Nanobody variants against an oomycete dynein light chain

The target was a dynein light chain from Oomycota.

Target sequence: MSKAVKKDDVTVGALRIVHKDSSKEMEDLIVNSATNALKAYYKGEKNHFTEVAQQIKKELEDANDGCWHVVVGKSFGSFVTHEVKKMVYFFLGQIGFLVFRHG

Starting nanobody, numbered sequentially along the chain: EVQLAESGGGLVEPGGSLRLSCAASGRTSSIRAMGWGRQAPGKQRELVATISSDGSPFYVDSVKGRFTISRDNAKNTVYLQMNSLKPEDTAVYYCNALYFFGGGGVSISWGQGTQVTVSS

Predicted complex (target, then binder):
């Protein structure tokens, strides 16, 4: 690629939904939150995936949507209970996100 | 690439109203959702409201019933009507857009922000 990428145009990679039980509005909120947090990580404003997960969790809970749980990593297995219409499992590029509400 | 320009901020007394506007330009057909965030001095930016491409809104609890997000798809513009403003609403308000980027990538753009100050 010959074009320079502007500092604020950092892409987080392709979105791939693996599994979901979510409304469109909730999915859009979750993907917006995750994209923003991962972009901050790639810009060096965050140094650990725990910080990425923490930002997503905080943003969803500030919206007063109950207890949210967030897992971020390149590879993980999971088996969780979640509330109806409150779970998305997806990738942004090589980074996986399991985001769900339970409790 | 999507560029965003906010306007409509200002100084207002508690209980007052303001209407923010955010005009999107560039690759606007790739926009999946738009929204507003705000950042008070010394705090992290927080989400305020979002609106999906079909017009379905979402609000954080602190603004429900006071703020209304809407969009005009013909103008690629999103609005935030802010009523019953409180000193706690004082912040720089930023528009954002979640959009698909070339090669299947996803990104988010933020505008430059517009100051809202609620003070007696």
């Amino acid at each position: 690629m010959s074009k320079a990428v502007k500092k604020d145009d950092v892409t987080v990679g392709a979105l791939r939904i693996v599994h979901k039980d979510s409304s469109k509005e909730m999915e859009d909120l979750i993907v917006n939150s995750a994209t923003n947090a991962l972009k901050a990580y790639y810009k060096g404003e965050k140094n650990h995936f725990t910080e990425v997960a923490q930002q997503i969790k905080k943003e969803l809970e500030d919206a007063n949507d109950g207890c949210w749980h967030v897992v971020v990593g390149k590879s993980f297995g999971s088996f969780v209970t979640h509330e109806v219409k409150k779970m998305v499992y997806f990738f942004l590029g090589q980074i996986g996100f399991l985001v769900f509400r339970h409790g | 690439e999507v560029q965003l320009a906010e306007s409509g901020g200002g100084l207002v007394e508690p209980g007052g109203s303001l209407r923010l506007s955010c005009a999107a330009s560039g690759r606007t057909s790739s926009i999946r959702a738009m929204g507003w965030g705000r950042q008070a001095p010394g705090k992290q930016r927080e989400l305020v409201a979002t609106i999906s491409s079909d017009g379905s809104p979402f609000y954080v609890d602190s603004v429900k019933g006071r703020f209304t997000i809407s969009r005009d798809n013909a103008k690629n513009t999103v609005y935030l009507q802010m009523n019953s403003l409180k000193p706690e609403d004082t912040a720089v308000y930023y528009c954002n857009a979640l959009y698909f980027f070339g090669g299947g990538g996803v990104s988010i753009s933020w505008g430059q922000g517009t100051q809202v100050t609620v003070s007696s």

All structures and outcomes here were predicted by computation, and none was measured in the laboratory.

1. With leucine in place of the nanobody's Asp54 (CDR2) and tyrosine in place of Asn96 (CDR3), computed binding went down sharply. Asp54 had rested against target Lys24, and Asn96 had grazed target Asn32. No reliable complex emerged. Lost charge or added bulk may have been responsible, and the starting design remained the incumbent.

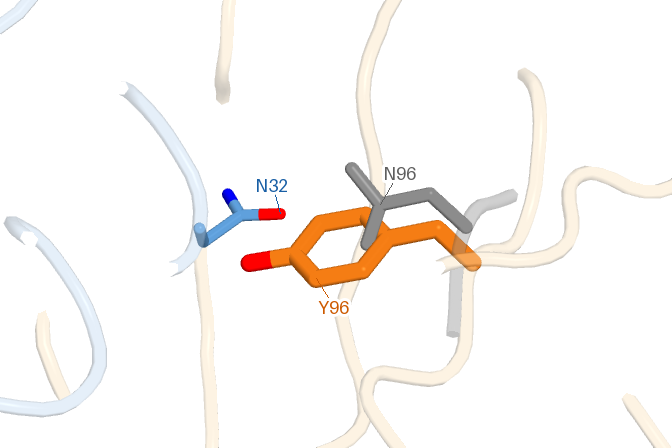
Tyrosine in place of Asn96 near target Asn32, with the old side chain gray, the new one orange and the target blue. These views use one predicted model apiece and draw its polar contacts as dashes; the description keeps to bonds found in a majority of the models.

2. Glutamate in place of Ser52 (CDR2), with histidine in place of Gly105 (CDR3), scored far below the incumbent and gave no dependable pose. Ser52 had hydrogen-bonded to target Asp28, which a glutamate would tend to repel. Gly105 had only brushed the target loop at Gly13 and Ala14. Either edit could have done the damage.

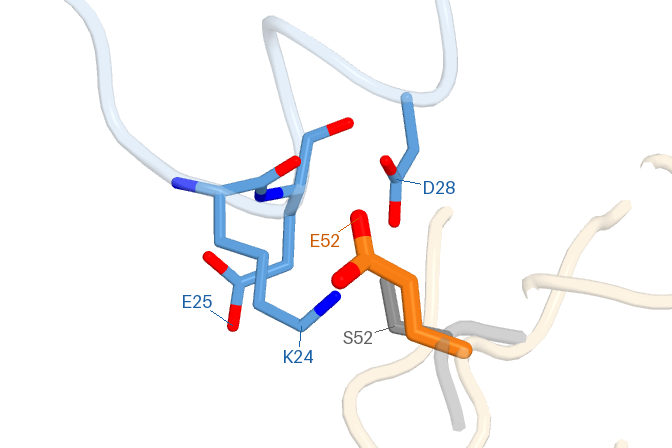
Glutamate in place of Ser52, overlaid on the earlier pose, with target Lys24, Glu25 and Asp28.

3. Tyrosine in place of Ser53 and aspartate in place of Phe58, both in CDR2, sent computed binding far down, leaving the placement uncertain. Ser53 had made marginal contact with target Lys24, whereas Phe58 had covered target Leu29 and Ala63. A carboxylate probably suited that nonpolar patch poorly, though the tyrosine may have contributed.

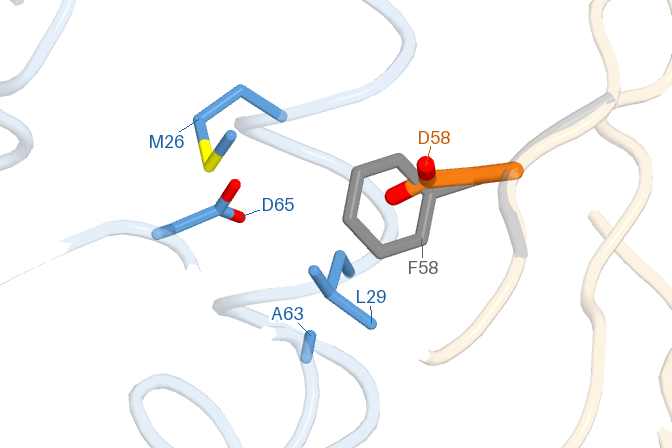
Aspartate in place of Phe58, superimposed on the earlier pose, with target Met26, Leu29, Ala63 and Asp65.

4. Serine in place of Ile108 (CDR3) scored above the starting design. Isoleucine had leaned on Thr35 and Asn36 of a target helix. Serine hydrogen-bonded to Asn36 instead and kept the backbone hydrogen bond to target Lys39. This polar stretch apparently preferred a hydroxyl partner to a hydrocarbon, and the variant became the incumbent.

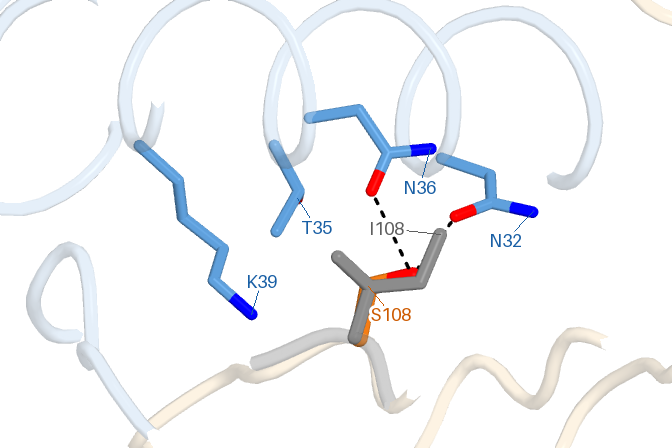
Serine in place of Ile108, with target Asn32, Thr35, Asn36 and Lys39.

5. Computed binding went down with tyrosine in place of Ser56 and lysine in place of Pro57 in CDR2. Tyrosine lay against target Glu25 as serine had, while lysine found no lasting partner where proline had skimmed that residue. The nanobody's Leu47 reached target Glu59, but its Asp54 came near the like-charged target Glu25. Binder Ala33 and Ser52 let go of target Asp28, and binder Val60 of target Ala63, suggesting an unfavorable shift. Neither edit was kept.

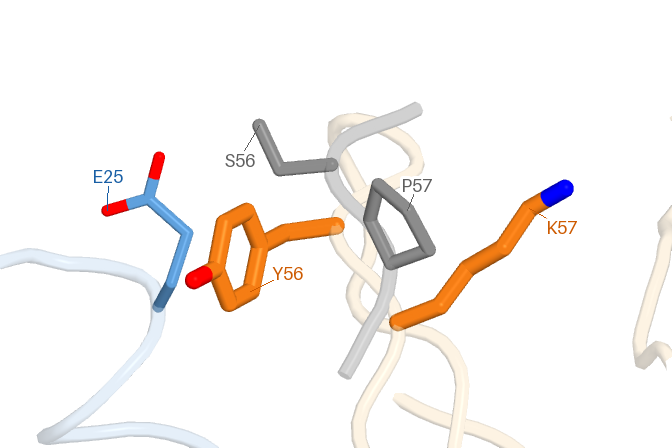
Tyrosine in place of Ser56 and lysine in place of Pro57, with target Glu25.

6. Proline in place of Leu98 (CDR3) scored far below the incumbent, with no credible docking. Leucine had sat against target Asn32. Proline has less reach, restricts the backbone and lacks an amide hydrogen, so it may have both removed a contact and distorted the base of the loop.

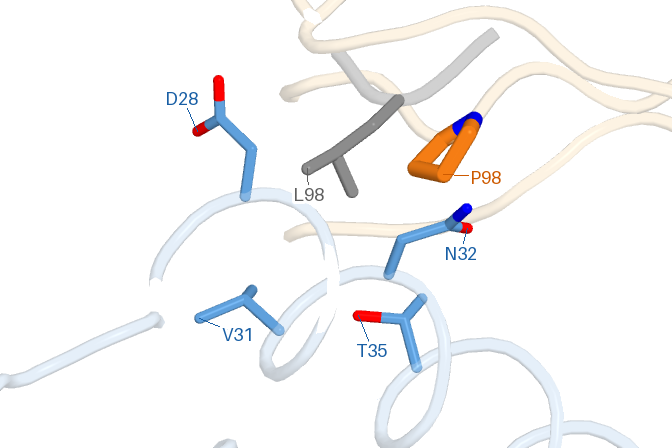
Proline in place of Leu98, with target Asp28, Val31, Asn32 and Thr35.

7. A variant with tyrosine in place of Ser52 and isoleucine in place of Gly104 (CDR3) saw computed binding go down steeply. Ser52 had hydrogen-bonded to target Asp28, and Gly104 had paired backbone to backbone with target Leu15. Crowding at either site could explain why no convincing complex formed.

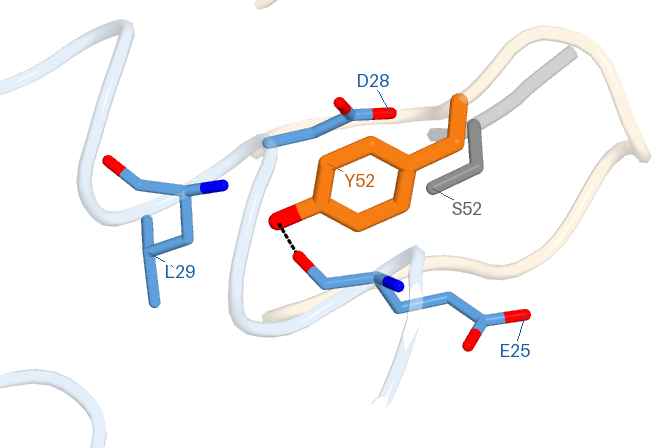
Tyrosine in place of Ser52, with target Glu25, Asp28 and Leu29.

8. Leucine in place of Arg32 (CDR1) took computed binding far down and left the pose unresolved. Although close to the positive target Lys24, arginine had formed salt bridges with target Glu27 and Asp28 and lain against the latter. Leucine could make neither bridge, so this single edit suggested that the charge pairing was an important anchor.

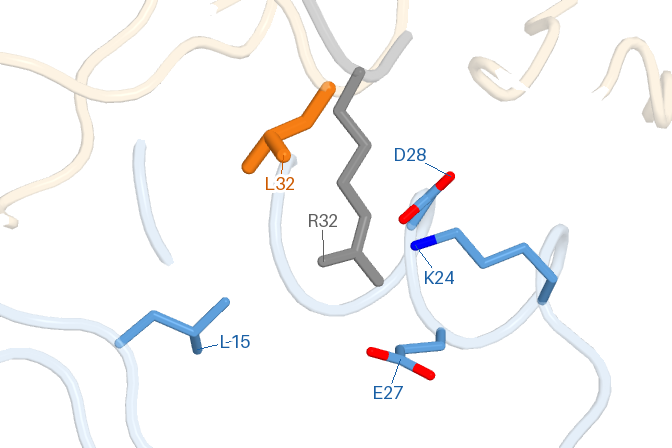
Leucine in place of Arg32, with target Leu15, Lys24, Glu27 and Asp28.

9. Threonine in place of Ser52 scored far below the incumbent. Threonine retains a hydroxyl like the one that had bonded to target Asp28, yet no trustworthy pose resulted. Its extra methyl group may have crowded the site or altered the shape of CDR2.

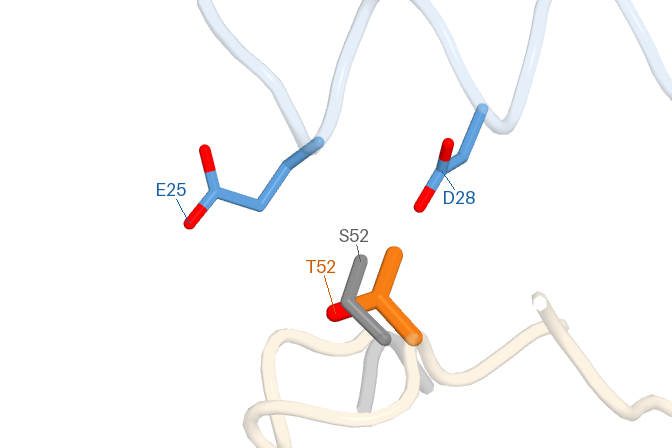
Threonine in place of Ser52, with target Glu25 and Asp28.

10. Computed binding went up with methionine in place of Phe58 and aspartate in place of Gly104. Methionine kept the ring's contacts with target Glu25, Met26 and Leu29 but not Ala63. Aspartate settled against target Ala14, giving up glycine's backbone bond to target Leu15, and the nanobody's Leu47 met target Glu59. A flexible nonpolar chain may have fitted well at position 58, but neither edit could be credited alone. Both entered the incumbent.

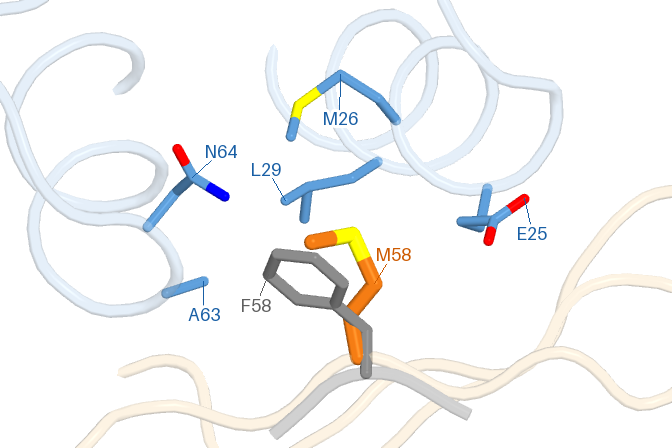
Methionine in place of Phe58, with target Glu25, Met26, Leu29, Ala63 and Asn64.

11. Leucine in place of Gly105 scored about level with the incumbent. Glycine had hardly reached target Thr11, Gly13 and Ala14, and leucine made firmer contact with the last two. Meanwhile the nanobody's Ala33 left target Asp28. The loop seemed to have room for the side chain without a net benefit, and glycine stayed.

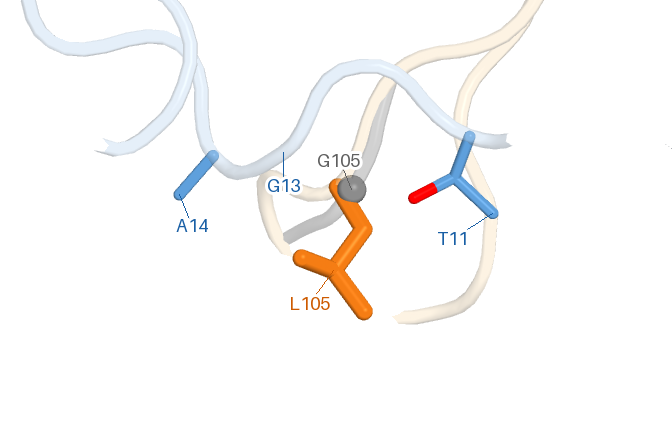
Leucine in place of Gly105, with target Thr11, Gly13 and Ala14.

12. Aspartate in place of Ser52, together with glutamine in place of Ser108, scored far below the incumbent and could not be placed reliably. The serines had hydrogen-bonded to target Asp28 and Asn36, respectively. Aspartate would have set one carboxylate against another, and glutamine may have been too long for its site, but their effects were not separable.

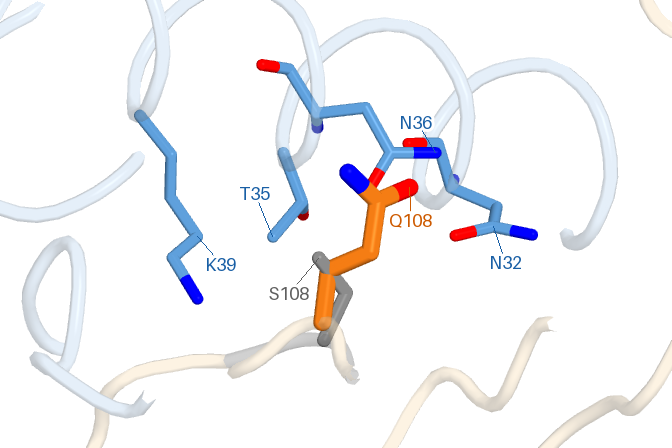
Glutamine in place of Ser108, laid over the earlier pose, with target Asn32, Thr35, Asn36 and Lys39.

13. With arginine in place of Ser52 and lysine in place of Ser53, computed binding went down. Arginine replaced serine's hydrogen bond to target Asp28 with a salt bridge, bonded to the backbone of target Lys24, and lay along Lys24 and Glu25. Lysine held no stable contact, where serine had grazed Lys24. Binder Ser56 gained a bond to target Glu25, but binder Ala33 lost Asp28 and binder Ser107 lost target Lys39. Charge complementarity may have preserved the pose without repaying the disturbance, and the variant was dropped.

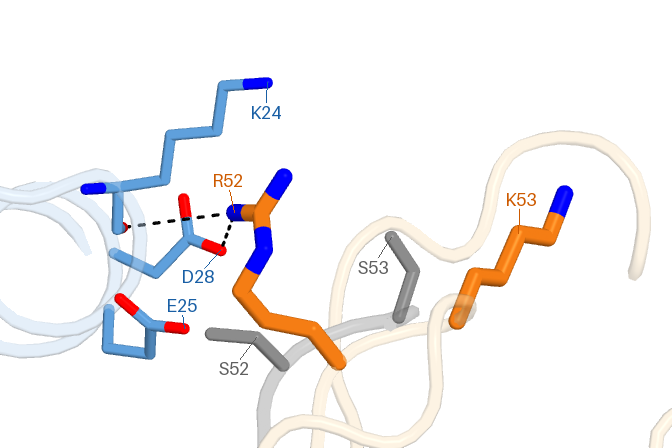
Arginine in place of Ser52 and lysine in place of Ser53, with target Lys24, Glu25 and Asp28.

14. Leucine in place of Ala33 (CDR1) and aspartate in place of Ser107 (CDR3) scored above the incumbent and were both carried forward. Leucine extended alanine's contact with target Asp28 to Asn32. Aspartate traded hydrogen bonds to target Lys39 and the Val10 backbone for a salt bridge with Lys39. Fuller packing, charge pairing or both could have helped. Binder Met58 moved from target Glu25 to Ala63, and binder Ser52 lost its bond to Asp28, which was evidently dispensable here.

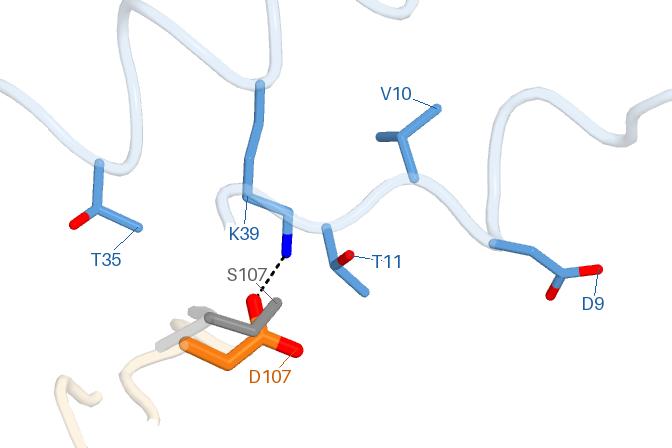
Aspartate in place of Ser107, with target Asp9, Val10, Thr11, Thr35 and Lys39.

15. Threonine in place of Arg32 and glutamine in place of Leu98 drove computed binding far down, with no well-defined complex. Arginine had formed a salt bridge with target Asp28, and leucine had covered target Val31 and Asn32. The result agreed with the earlier loss of Arg32, so the cost of a polar residue at 98 remained unknown.

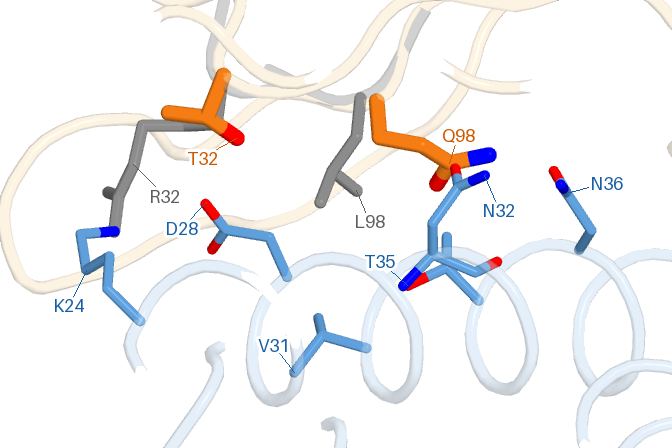
Glutamine in place of Leu98 and threonine in place of Arg32, overlaid on the earlier pose, with target Lys24, Asp28, Val31, Asn32, Thr35 and Asn36.

16. Computed binding was essentially unchanged by glutamate in place of Asp54 and isoleucine in place of Phe100 (CDR3). Asp54 had sat near the like-charged target Glu25, and Phe100 against target Leu15. Neither replacement engaged the target consistently. Relief of repulsion may have offset lost packing, or both contacts may have mattered little. The incumbent stood.

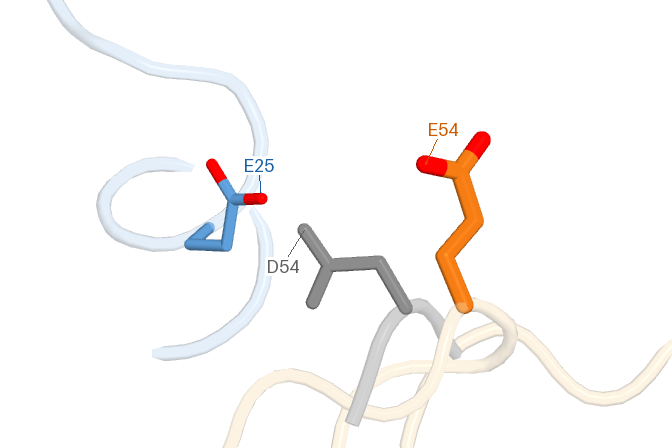
Glutamate in place of Asp54, with target Glu25.

17. Phenylalanine in place of Leu98 scored above the incumbent and was adopted. The ring kept leucine's contacts with target Val31 and Asn32 and also reached Asp28. The nanobody's Ser108 added a hydrogen bond to Asn32 and a contact with target Thr35. Broader coverage of the helix probably outweighed a renewed approach of framework Glu46 to the like-charged target Asp62.

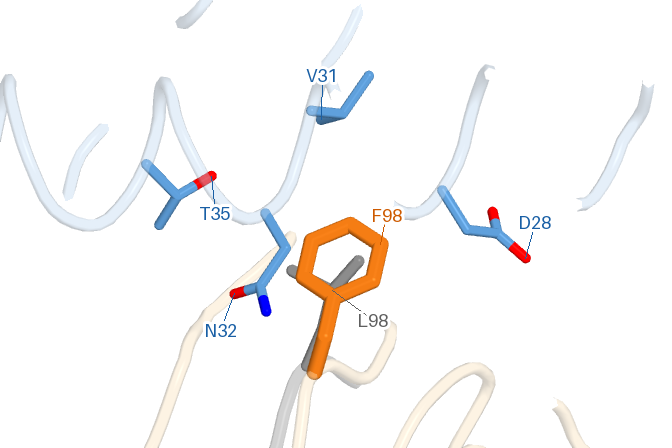
Phenylalanine in place of Leu98, with target Asp28, Val31, Asn32 and Thr35.

18. Isoleucine in place of Phe98, with threonine in place of Val106 (CDR3), scored far below the incumbent. Isoleucine retained target Val31 and Asn32 but exchanged Asp28 for Thr35. Threonine abandoned valine's contact with target Leu15, touching target Val12 and Thr35 and forming backbone bonds with Val12 and Gly13. Binder Ser108 lost its Asn32 and Thr35 contacts. New interactions, including a salt bridge from binder Arg32 to target Glu27, apparently did not compensate, although the contacts did not fully explain so large a fall.

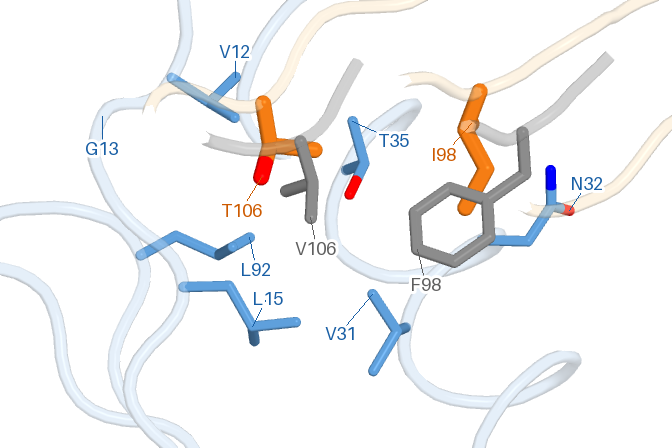
Threonine in place of Val106 and isoleucine in place of Phe98, with target Val12, Gly13, Leu15, Val31, Asn32, Thr35 and Leu92.

19. Methionine in place of Leu33 left computed binding about where it was, and leucine was retained. Leucine had been touching target Asn32, and methionine spread to Asp28 and Leu29 as well. The wider reach brought no clear gain, perhaps because a more flexible chain costs more to immobilize.

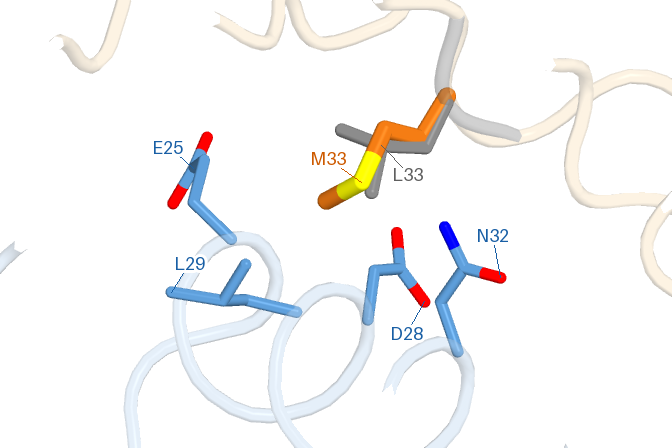
Methionine in place of Leu33, with target Glu25, Asp28, Leu29 and Asn32.

The best design was variant 17, which scored far above the start and had a confidently predicted interface. It carried Leu33, Met58, Phe98, Asp104, Asp107 and Ser108.

Final sequence: EVQLAESGGGLVEPGGSLRLSCAASGRTSSIRLMGWGRQAPGKQRELVATISSDGSPMYVDSVKGRFTISRDNAKNTVYLQMNSLKPEDTAVYYCNAFYFFGGDGVDSSWGQGTQVTVSS

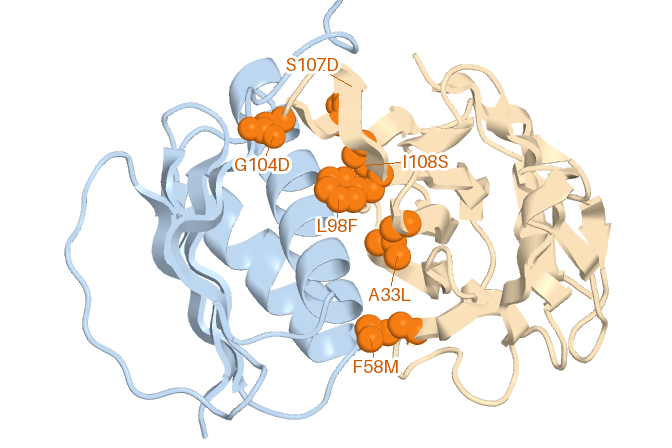
The whole final complex, with the target pale blue, the nanobody pale orange and the side chains that differ from the start as orange spheres.

The predictions favored a binder that matched the changing chemistry along the target helix from Lys24 to Lys39. At the acidic end, they favored the nanobody's Arg32 opposite target Asp28. In the middle, they favored an aromatic ring at binder position 98 over target Val31 and Asn32, with leucine or methionine at 33 alongside. At the far end, they favored a small hydroxyl side chain at 108 for target Asn32 and Asn36, beside framework Trp110, which also bonded to Asn36. Aspartate at 107 complemented target Lys39, though it was tried only with another edit.

On the flanks, the preferred designs kept a nonpolar residue at binder position 58 near target Leu29 and Ala63, and valine at 106 against target Leu15, whose backbone paired with binder Asp104 in the final model. The predictions argued against removing Arg32, putting proline at 98 or replacing Ser52. Every variant with a larger residue at 52 scored lower, even with threonine alone, so small size probably mattered more there than the hydrogen bond. Extra contacts at 33 or 105 did not by themselves raise computed binding.